A phenylalanine on a loop between two strands is the most distinctive residue of this site. The target is a DUF538 domain-containing protein from the Camelineae plants, possibly just one domain of it, and the binder is a helical minibinder of 94 residues. All structures and effects on binding here are computed estimates that no experiment has tested.

Target sequence: MSILIFSIIFLSTSLSVNGQKKPSVYEVLQNYTLPRGILPEGVRAYELNRKTGVFKVHFNSTCQFPIESYKVKYRPTISGIITRGRIMRLMGVSVKVLFFWLNISEVSRDGDDVEFSVGIASEEFSAKYFVDSPQCGCGYNCYNGLFSSS

Starting binder: NMSLTKLYAKKLAEALDNPESPPGVREFARLLVEGGGEMEEEELTLEEFKKTVKEEAEALAKMMKLENAEKKRKEIREFIDKVLKEIEEEEKKQ

Modelled complex:
């Protein structure tokens, strides 16, 4: 018993407060009806208050990648409020426009579309675009890197 | 070379701070200011700067949910052309 208890504690001390397995942040997104592709790969840790929806997501470093003609940036810590199909008061995610990094403040899903908002501006993308999470650097089109433009 | 691109971008930002601008330009300016913007430093020639600004302003105007979008996008385009011309004229006086 004691050896198994020490092994369980050793394996779970970095991942759980109460010793139980914690869902991935990508599973959490899906439980809130949001596609996993809203977050890039490389999430190190996250906190979520399920009563308020207040969350933080942590990466090892700043994560940048292209999406179409835009460049997007995730700071090492991002935060916001998540509800079913929507993230509000999003902080730490920005898009480069006209030499400014503009904060993406809201993400919402309506059926087959995901909408990203920067103030009064927004862009809709098909939700199938976000089935897989992007990689830092190359983004959503990372097959061998050399063949991403097919 | 020197941070000429930062100077040009600063002149654009100053021009955006004009309450007398047409409605489309005012909405465009609010988006950049209220979007929590911070300037990024890239070194571009004046010609590269002009091309980048025209292309990105057009893209942003398409993202905006504008009533009378055609008219307001025209207002934004004319504003950008005017600002870029003013930057070019100031460069020539140096």

That phenylalanine is the target's Phe99, in a hydrophobic stretch from Val97 to Leu102. Nearby, the target offers a second stretch from Val118 to Glu123, and positive charges at Lys73, Arg75 and Lys96. Each step makes replacements in the current lead, initially the starting binder, and is compared with it.

The binder's Phe49, in helix 3, rests against target Phe99, while its loop residue Met64 grazes target Ile120 and Ala121. What do Phe49Tyr and Met64Val together do to affinity?

Prediction: They reduce it. The variant cannot be placed reliably on the target, so its contacts are unknown. An added hydroxyl may suit the hydrophobic pocket poorly, or valine may be too short, but the effects cannot be separated.

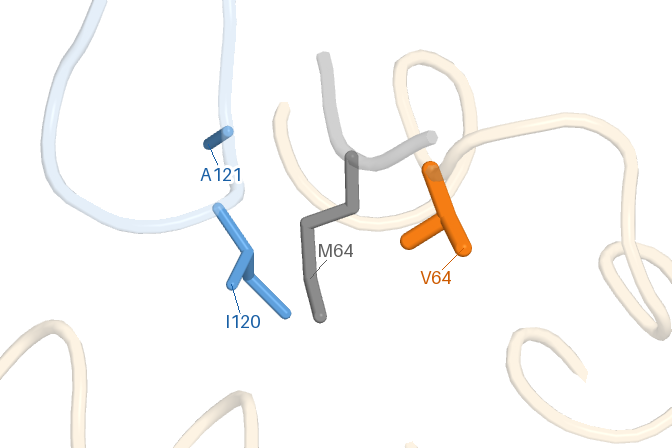
Met64Val near target Ile120 and Ala121, overlaid on the earlier design's pose, with the old side chain gray, the new one orange and target residues blue. Throughout, dashed lines are the polar contacts of just the one model drawn; some don't hold up in repeat predictions, and the text doesn't count them.

Glu91, in the binder's helix 4, makes no lasting contact with the target. With Glu91Val, how would the binder fare against the current lead?

Prediction: Likely far better, and Val91 is carried forward. The valine also stays clear of the target, yet the binder's Tyr8 now meets target Leu98 and Phe99, and its Leu12 meets target Phe100. The replacement may help settle helix 1 against the site, though the contacts do not show how.

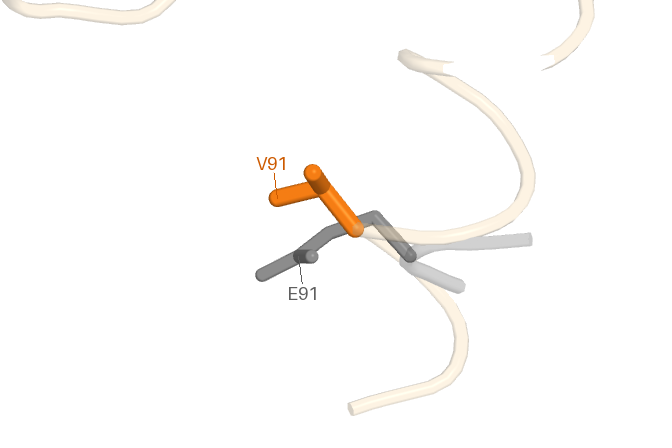
Glu91Val, with no target residue close enough to draw.

The binder's Leu31, in helix 2, leans on target Val118. Its loop residue Lys65 forms a backbone hydrogen bond with target Ile120 and also bonds to Ser122. Is a variant with Leu31Lys and Lys65Arg at least as good as the current lead?

Prediction: No, it falls far short, and no dependable binding arrangement emerges. Putting a charge against a hydrophobic valine is a plausible cause, although the arginine may contribute.

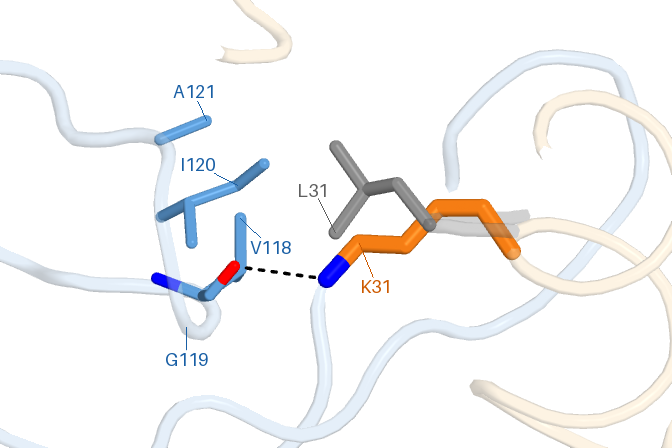
Leu31Lys beside target Val118, Gly119, Ile120 and Ala121.

Leu32, in the binder's helix 2, nestles among target Leu98, Phe100 and Leu102. What does Leu32Met do to affinity?

Prediction: It reduces it sharply. Methionine keeps only the contact with Phe100. The binder's Tyr8 and Val53 also lose target Phe99, and its Phe28 loses target Leu98. Both side chains are hydrophobic, so shape probably matters: branched leucine seems to fill this space in a way that slender, flexible methionine does not.

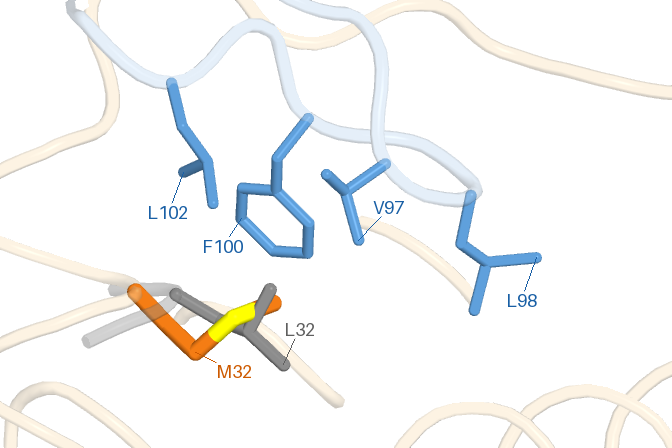
Leu32Met among target Val97, Leu98, Phe100 and Leu102.

In the binder's loops, Met39 lies against target Phe99 and Phe100, and Met64 against target Ile120. How would a binder with Met39Glu and Met64Val compare with the current lead?

Prediction: Likely far worse. Val64 still reaches Ile120, but Glu39 retains only Phe100. Other binder residues shift toward target Phe100 and Leu102, while Tyr8 and Phe28 let go of target Leu98. A carboxylate is probably a poor partner for these aromatic rings, though the valine could share the blame.

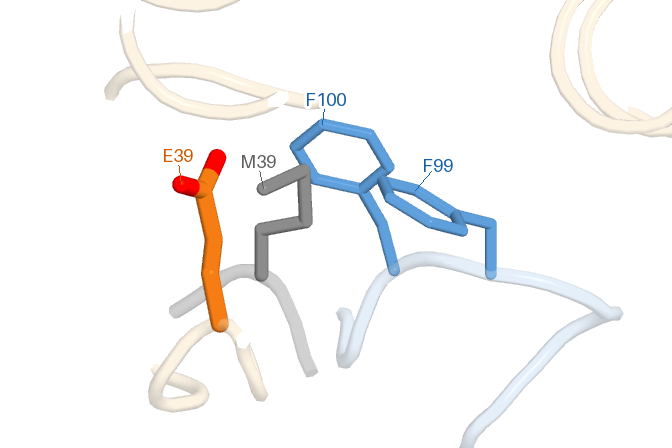
Met39Glu beside target Phe99 and Phe100.

The binder's Glu27, in helix 2, only brushes target Ile120, while its Leu60, in helix 3, sits against target Val97. Can a variant with Glu27Arg and Leu60Gln match the current lead?

Prediction: No, it misses by a wide margin, and its position on the target is uncertain. Glutamine may remove useful hydrophobic cover from Val97, but the charge reversal at binder position 27 could also matter.

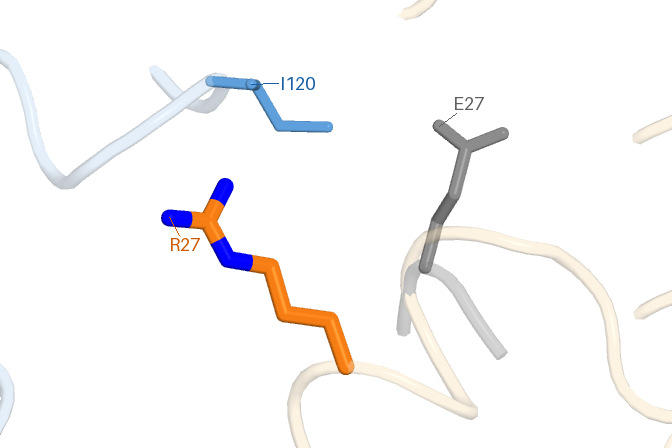
Glu27Arg near target Ile120, overlaid on the earlier design's pose.

Lys93, at the end of the binder's helix 4, has no consistent partner on the target. What does Lys93Ala do to affinity?

Prediction: It leaves it about the same, and the current lead is kept. Alanine finds no partner either, so this position seems to have little bearing on the interface.

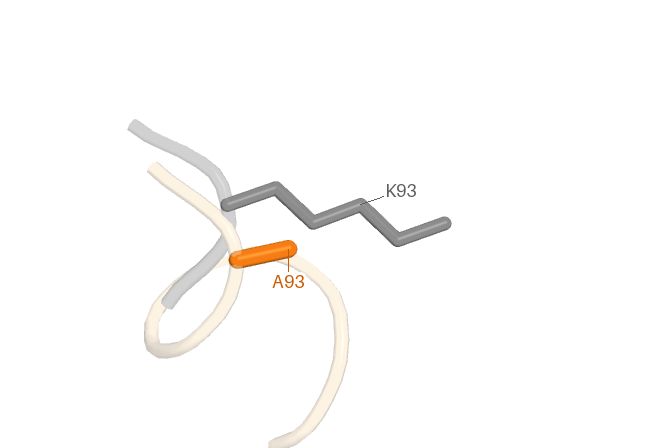
Lys93Ala, with no target residue near enough to show.

The binder's loop residue Glu38 forms a salt bridge with target Lys73 and holds target Trp101 through a backbone hydrogen bond and side-chain contact. Its Ala57, in helix 3, touches target Leu98. With Glu38Leu and Ala57Met, how would the binder fare?

Prediction: Likely worse than the current lead. Leu38 turns to target Phe99 and Phe100, and Met57 hardly reaches Leu98. The binder's Met39 takes over from its Glu40 at target Lys96 and the Phe99 backbone, without replacing the salt bridge. The loop appears to slip by one residue, and methionine may also be too large for alanine's place.

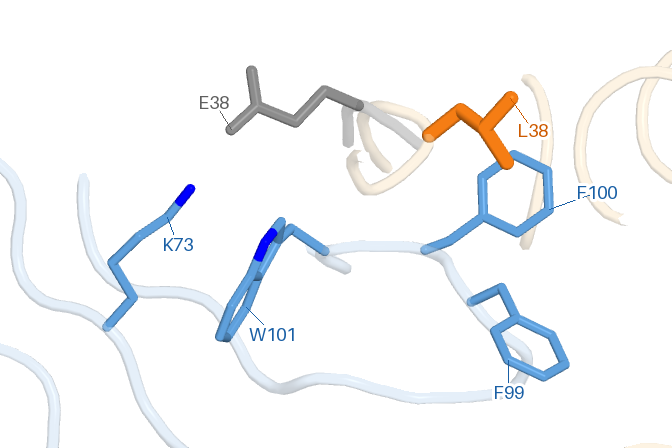
Glu38Leu with target Lys73, Phe99, Phe100 and Trp101.

The binder's Met39 covers target Phe99 and Phe100, and its Lys65 hydrogen-bonds to target Ile120 and Ser122. Does a variant with Met39Leu and Lys65His at least equal the current lead?

Prediction: Yes, it surpasses it, and both replacements are carried forward. Leu39 keeps both phenylalanines, while His65 preserves the hydrogen bonds and adds contact with target Ala121. These less flexible side chains may fit more snugly, but neither can be credited alone.

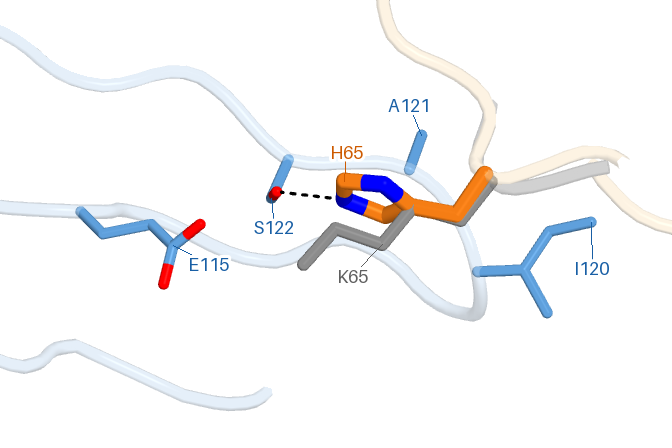
Lys65His with target Glu115, Ile120, Ala121 and Ser122.

The binder's Leu39 now sits against target Phe99 and Phe100, and its Ala57 against target Leu98. What do Leu39Ala and Ala57Val do to affinity?

Prediction: They lower it greatly. Both new residues keep their partners, but the binder's Gly35 and Glu38 lose their backbone hydrogen bonds to target Asn103 and Trp101, and its Glu40 leaves Trp101. Less bulk at position 39 or more at 57 may pull the loop away from the target strand.

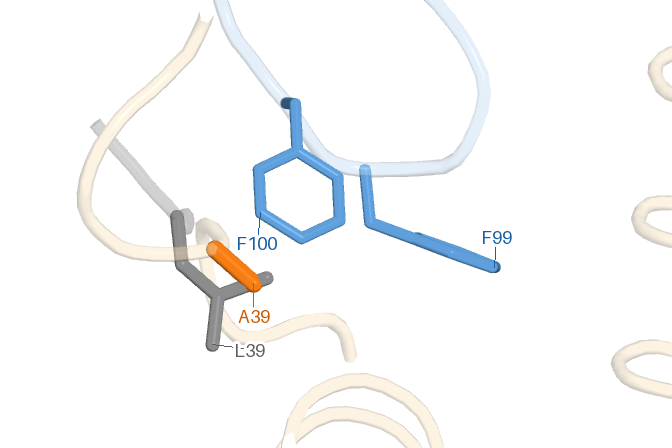
Leu39Ala beside target Phe99 and Phe100.

The binder's Thr5, in helix 1, touches target Phe99. Its Met63, in helix 3, shares a backbone hydrogen bond with target Ser122 and lies along Glu123. How would a binder carrying Thr5Glu and Met63Leu fare against the current lead?

Prediction: Likely better, and both replacements are kept. Glu5 and Leu63 have the same partners as before, so the contacts do not explain the gain. Glutamate near a helix's start can stabilize it, and leucine is less flexible than methionine, so either might help.

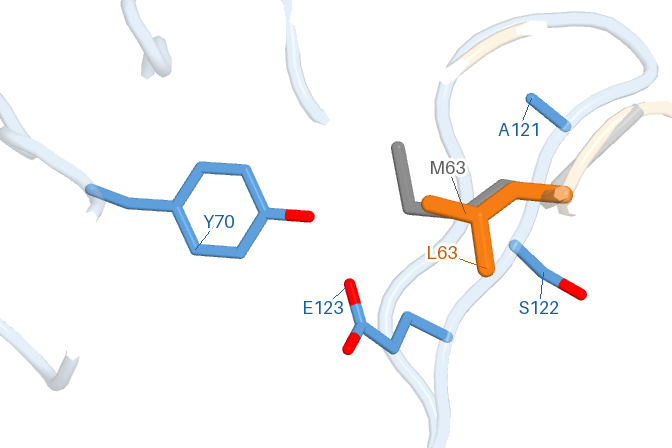
Met63Leu with target Tyr70, Ala121, Ser122 and Glu123.

In the current lead, Glu38 forms salt bridges with target Lys73 and Arg75, rests on target Trp101 and bonds to its backbone. Does a Glu38Gln variant hold its own?

Prediction: Yes, it roughly matches the current lead, which stays in place. Gln38 retains only the backbone hydrogen bond. The salt bridges therefore seem dispensable, perhaps because water competes for them. That bond was lost in the variant with leucine here, and may be the more valuable contact.

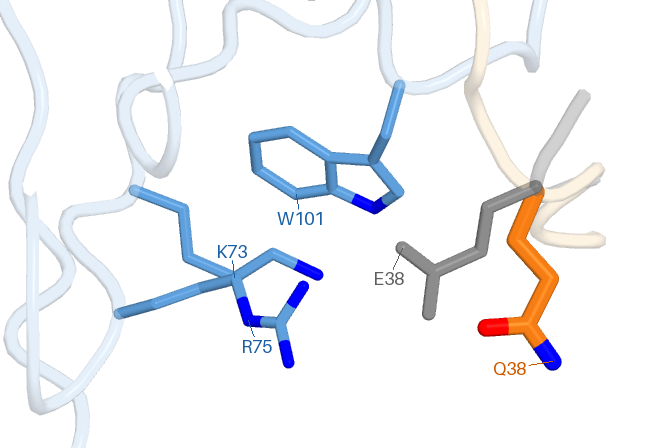
Glu38Gln with target Lys73, Arg75 and Trp101.

The binder's Val33, in helix 2, makes no regular target contact, while its Leu63 engages target Ser122 and Glu123. What do Val33Leu and Leu63Lys do to affinity?

Prediction: They leave it about level, and neither is adopted. Leu33 reaches target Phe100. Lys63 keeps the old contacts, adding a hydrogen bond to target Tyr70 and a salt bridge with Glu123. However, the binder's Leu32 loses target Leu102, so gains and losses may cancel.

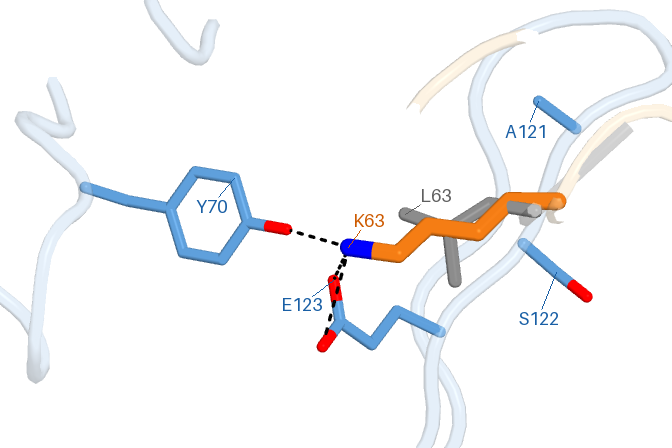
Leu63Lys with target Tyr70, Ala121, Ser122 and Glu123.

The binder's Met64 rests against target Ile120. With Met64Phe, how would the binder compare with the current lead?

Prediction: Likely much worse. Phe64 touches target Ile120 and Ala121, and the binder's Leu66 also reaches Ile120. Yet its His65 loses Ala121, and its Gly35 loses the backbone bond to target Asn103. The rigid ring probably displaces the binder, costing more than the added contact provides.

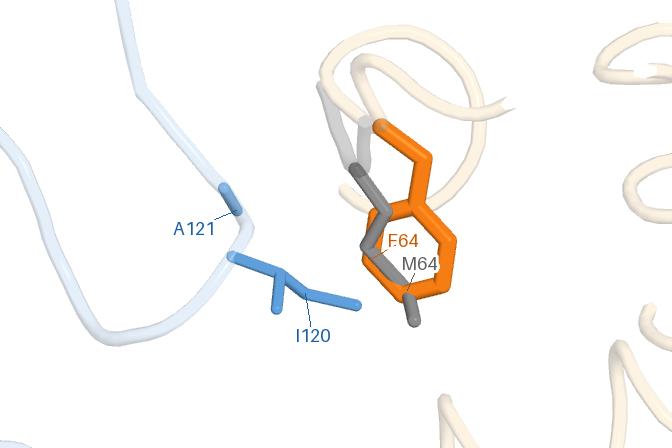
Met64Phe beside target Ile120 and Ala121.

The binder's Leu31 contacts target Val118. Is a Leu31Phe variant at least as good as the current lead?

Prediction: No, it falls well short. Phe31 spans target Leu102, Val118 and Ala121, but the binder's Leu32 loses Leu102, and its His65 loses both Ala121 and the backbone bond to target Ile120. The larger side chain appears to crowd out its neighbors.

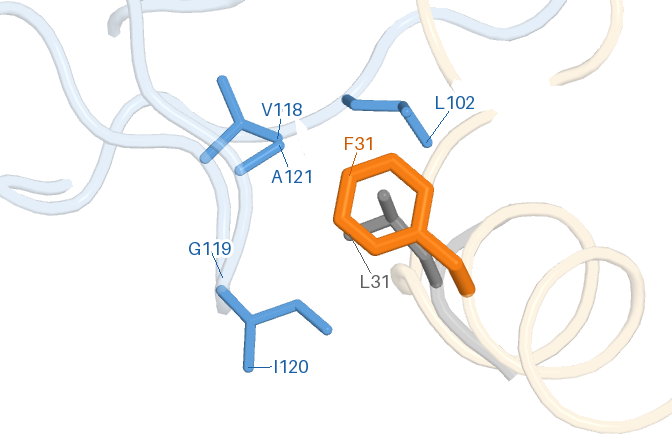
Leu31Phe with target Leu102 and Val118 through Ala121.

The binder's Leu31 sits on target Val118, and its Leu63 meets target Ser122 and Glu123. What do Leu31Ile and Leu63Met, a return to the starting methionine, do to affinity?

Prediction: They reduce it. Met63 keeps the same partners, but Ile31 trades Val118 for target Ile120. The binder's Leu32 gains target Val97, while its His65 loses target Ala121. Isoleucine branches closer to the backbone and may fit less well, though restoring methionine could also undo part of the earlier gain.

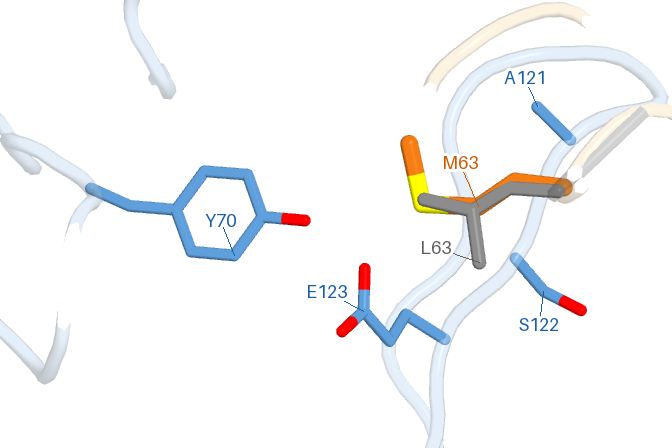
Leu63Met with target Tyr70, Ala121, Ser122 and Glu123.

The binder's Phe28, in helix 2, and Glu56, in helix 3, both press against target Leu98, and Glu56 also hydrogen-bonds to its backbone. How would a binder with Phe28Asp and Glu56Asn fare against the current lead?

Prediction: Likely far worse, with no trustworthy placement on the target. Aspartate puts a charge where a ring covered Leu98, and the shorter asparagine may miss the backbone. Either could account for the loss.

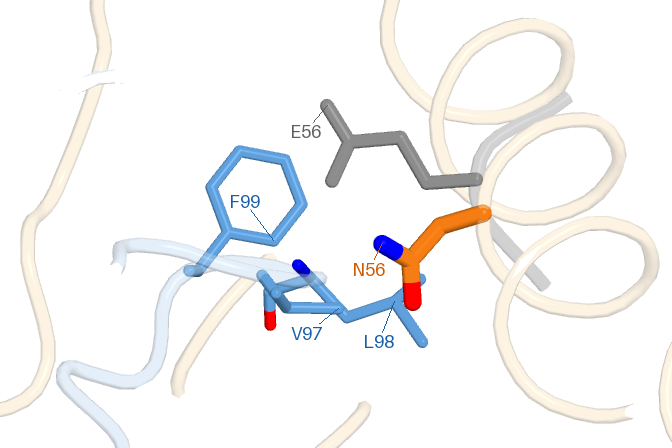
Glu56Asn near target Val97, Leu98 and Phe99, overlaid on the earlier design's pose.

The best design overall carries Thr5Glu, Met39Leu, Met63Leu, Lys65His and Glu91Val. It is predicted to bind far better than the starting binder, with a confidently modeled interface.

Final binder: NMSLEKLYAKKLAEALDNPESPPGVREFARLLVEGGGELEEEELTLEEFKKTVKEEAEALAKLMHLENAEKKRKEIREFIDKVLKEIEEEVKKQ

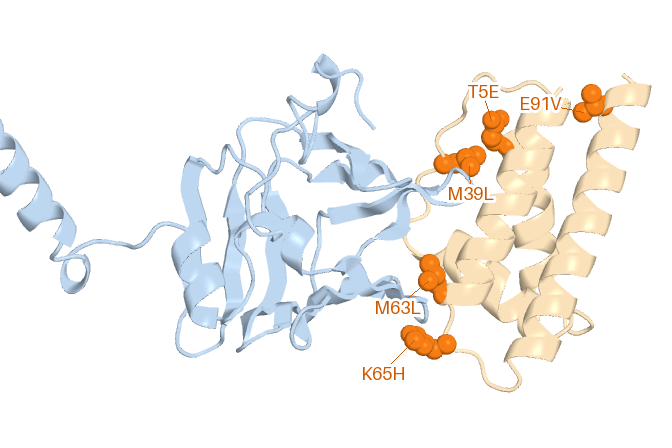
The final complex, with the target pale blue, the binder pale orange and side chains that differ from the start as orange spheres.

The predictions favor a close-fitting hydrophobic cradle for target Leu98, Phe99 and Phe100. The binder builds it from aromatic Tyr8, Phe28 and Phe49, aliphatic Leu12, Leu32, Leu39, Leu44 and Val53, and small Ala57, with Leu60 covering target Val97. At the second stretch, they favor Leu31 against target Val118 and flexible Met64 against Ile120, alongside Leu63 and His65. Away from the interface, they prefer valine to glutamate at binder position 91.

They also favor preserving backbone hydrogen bonds, from binder Gly35, Glu38 and Glu40 to target Asn103, Trp101 and Phe99, and from binder Leu63 and His65 to target Ser122 and Ile120. The charge at binder position 38 appears optional.

The clearest things to avoid, each modeled alone, are phenylalanine at binder positions 31 or 64 and methionine at 32. Paired replacements also caution against polar or charged side chains at 28, 31, 39, 49 and 60, and against enlarging 57. In these models, the target rewards side chains that fit without disturbing their neighbors.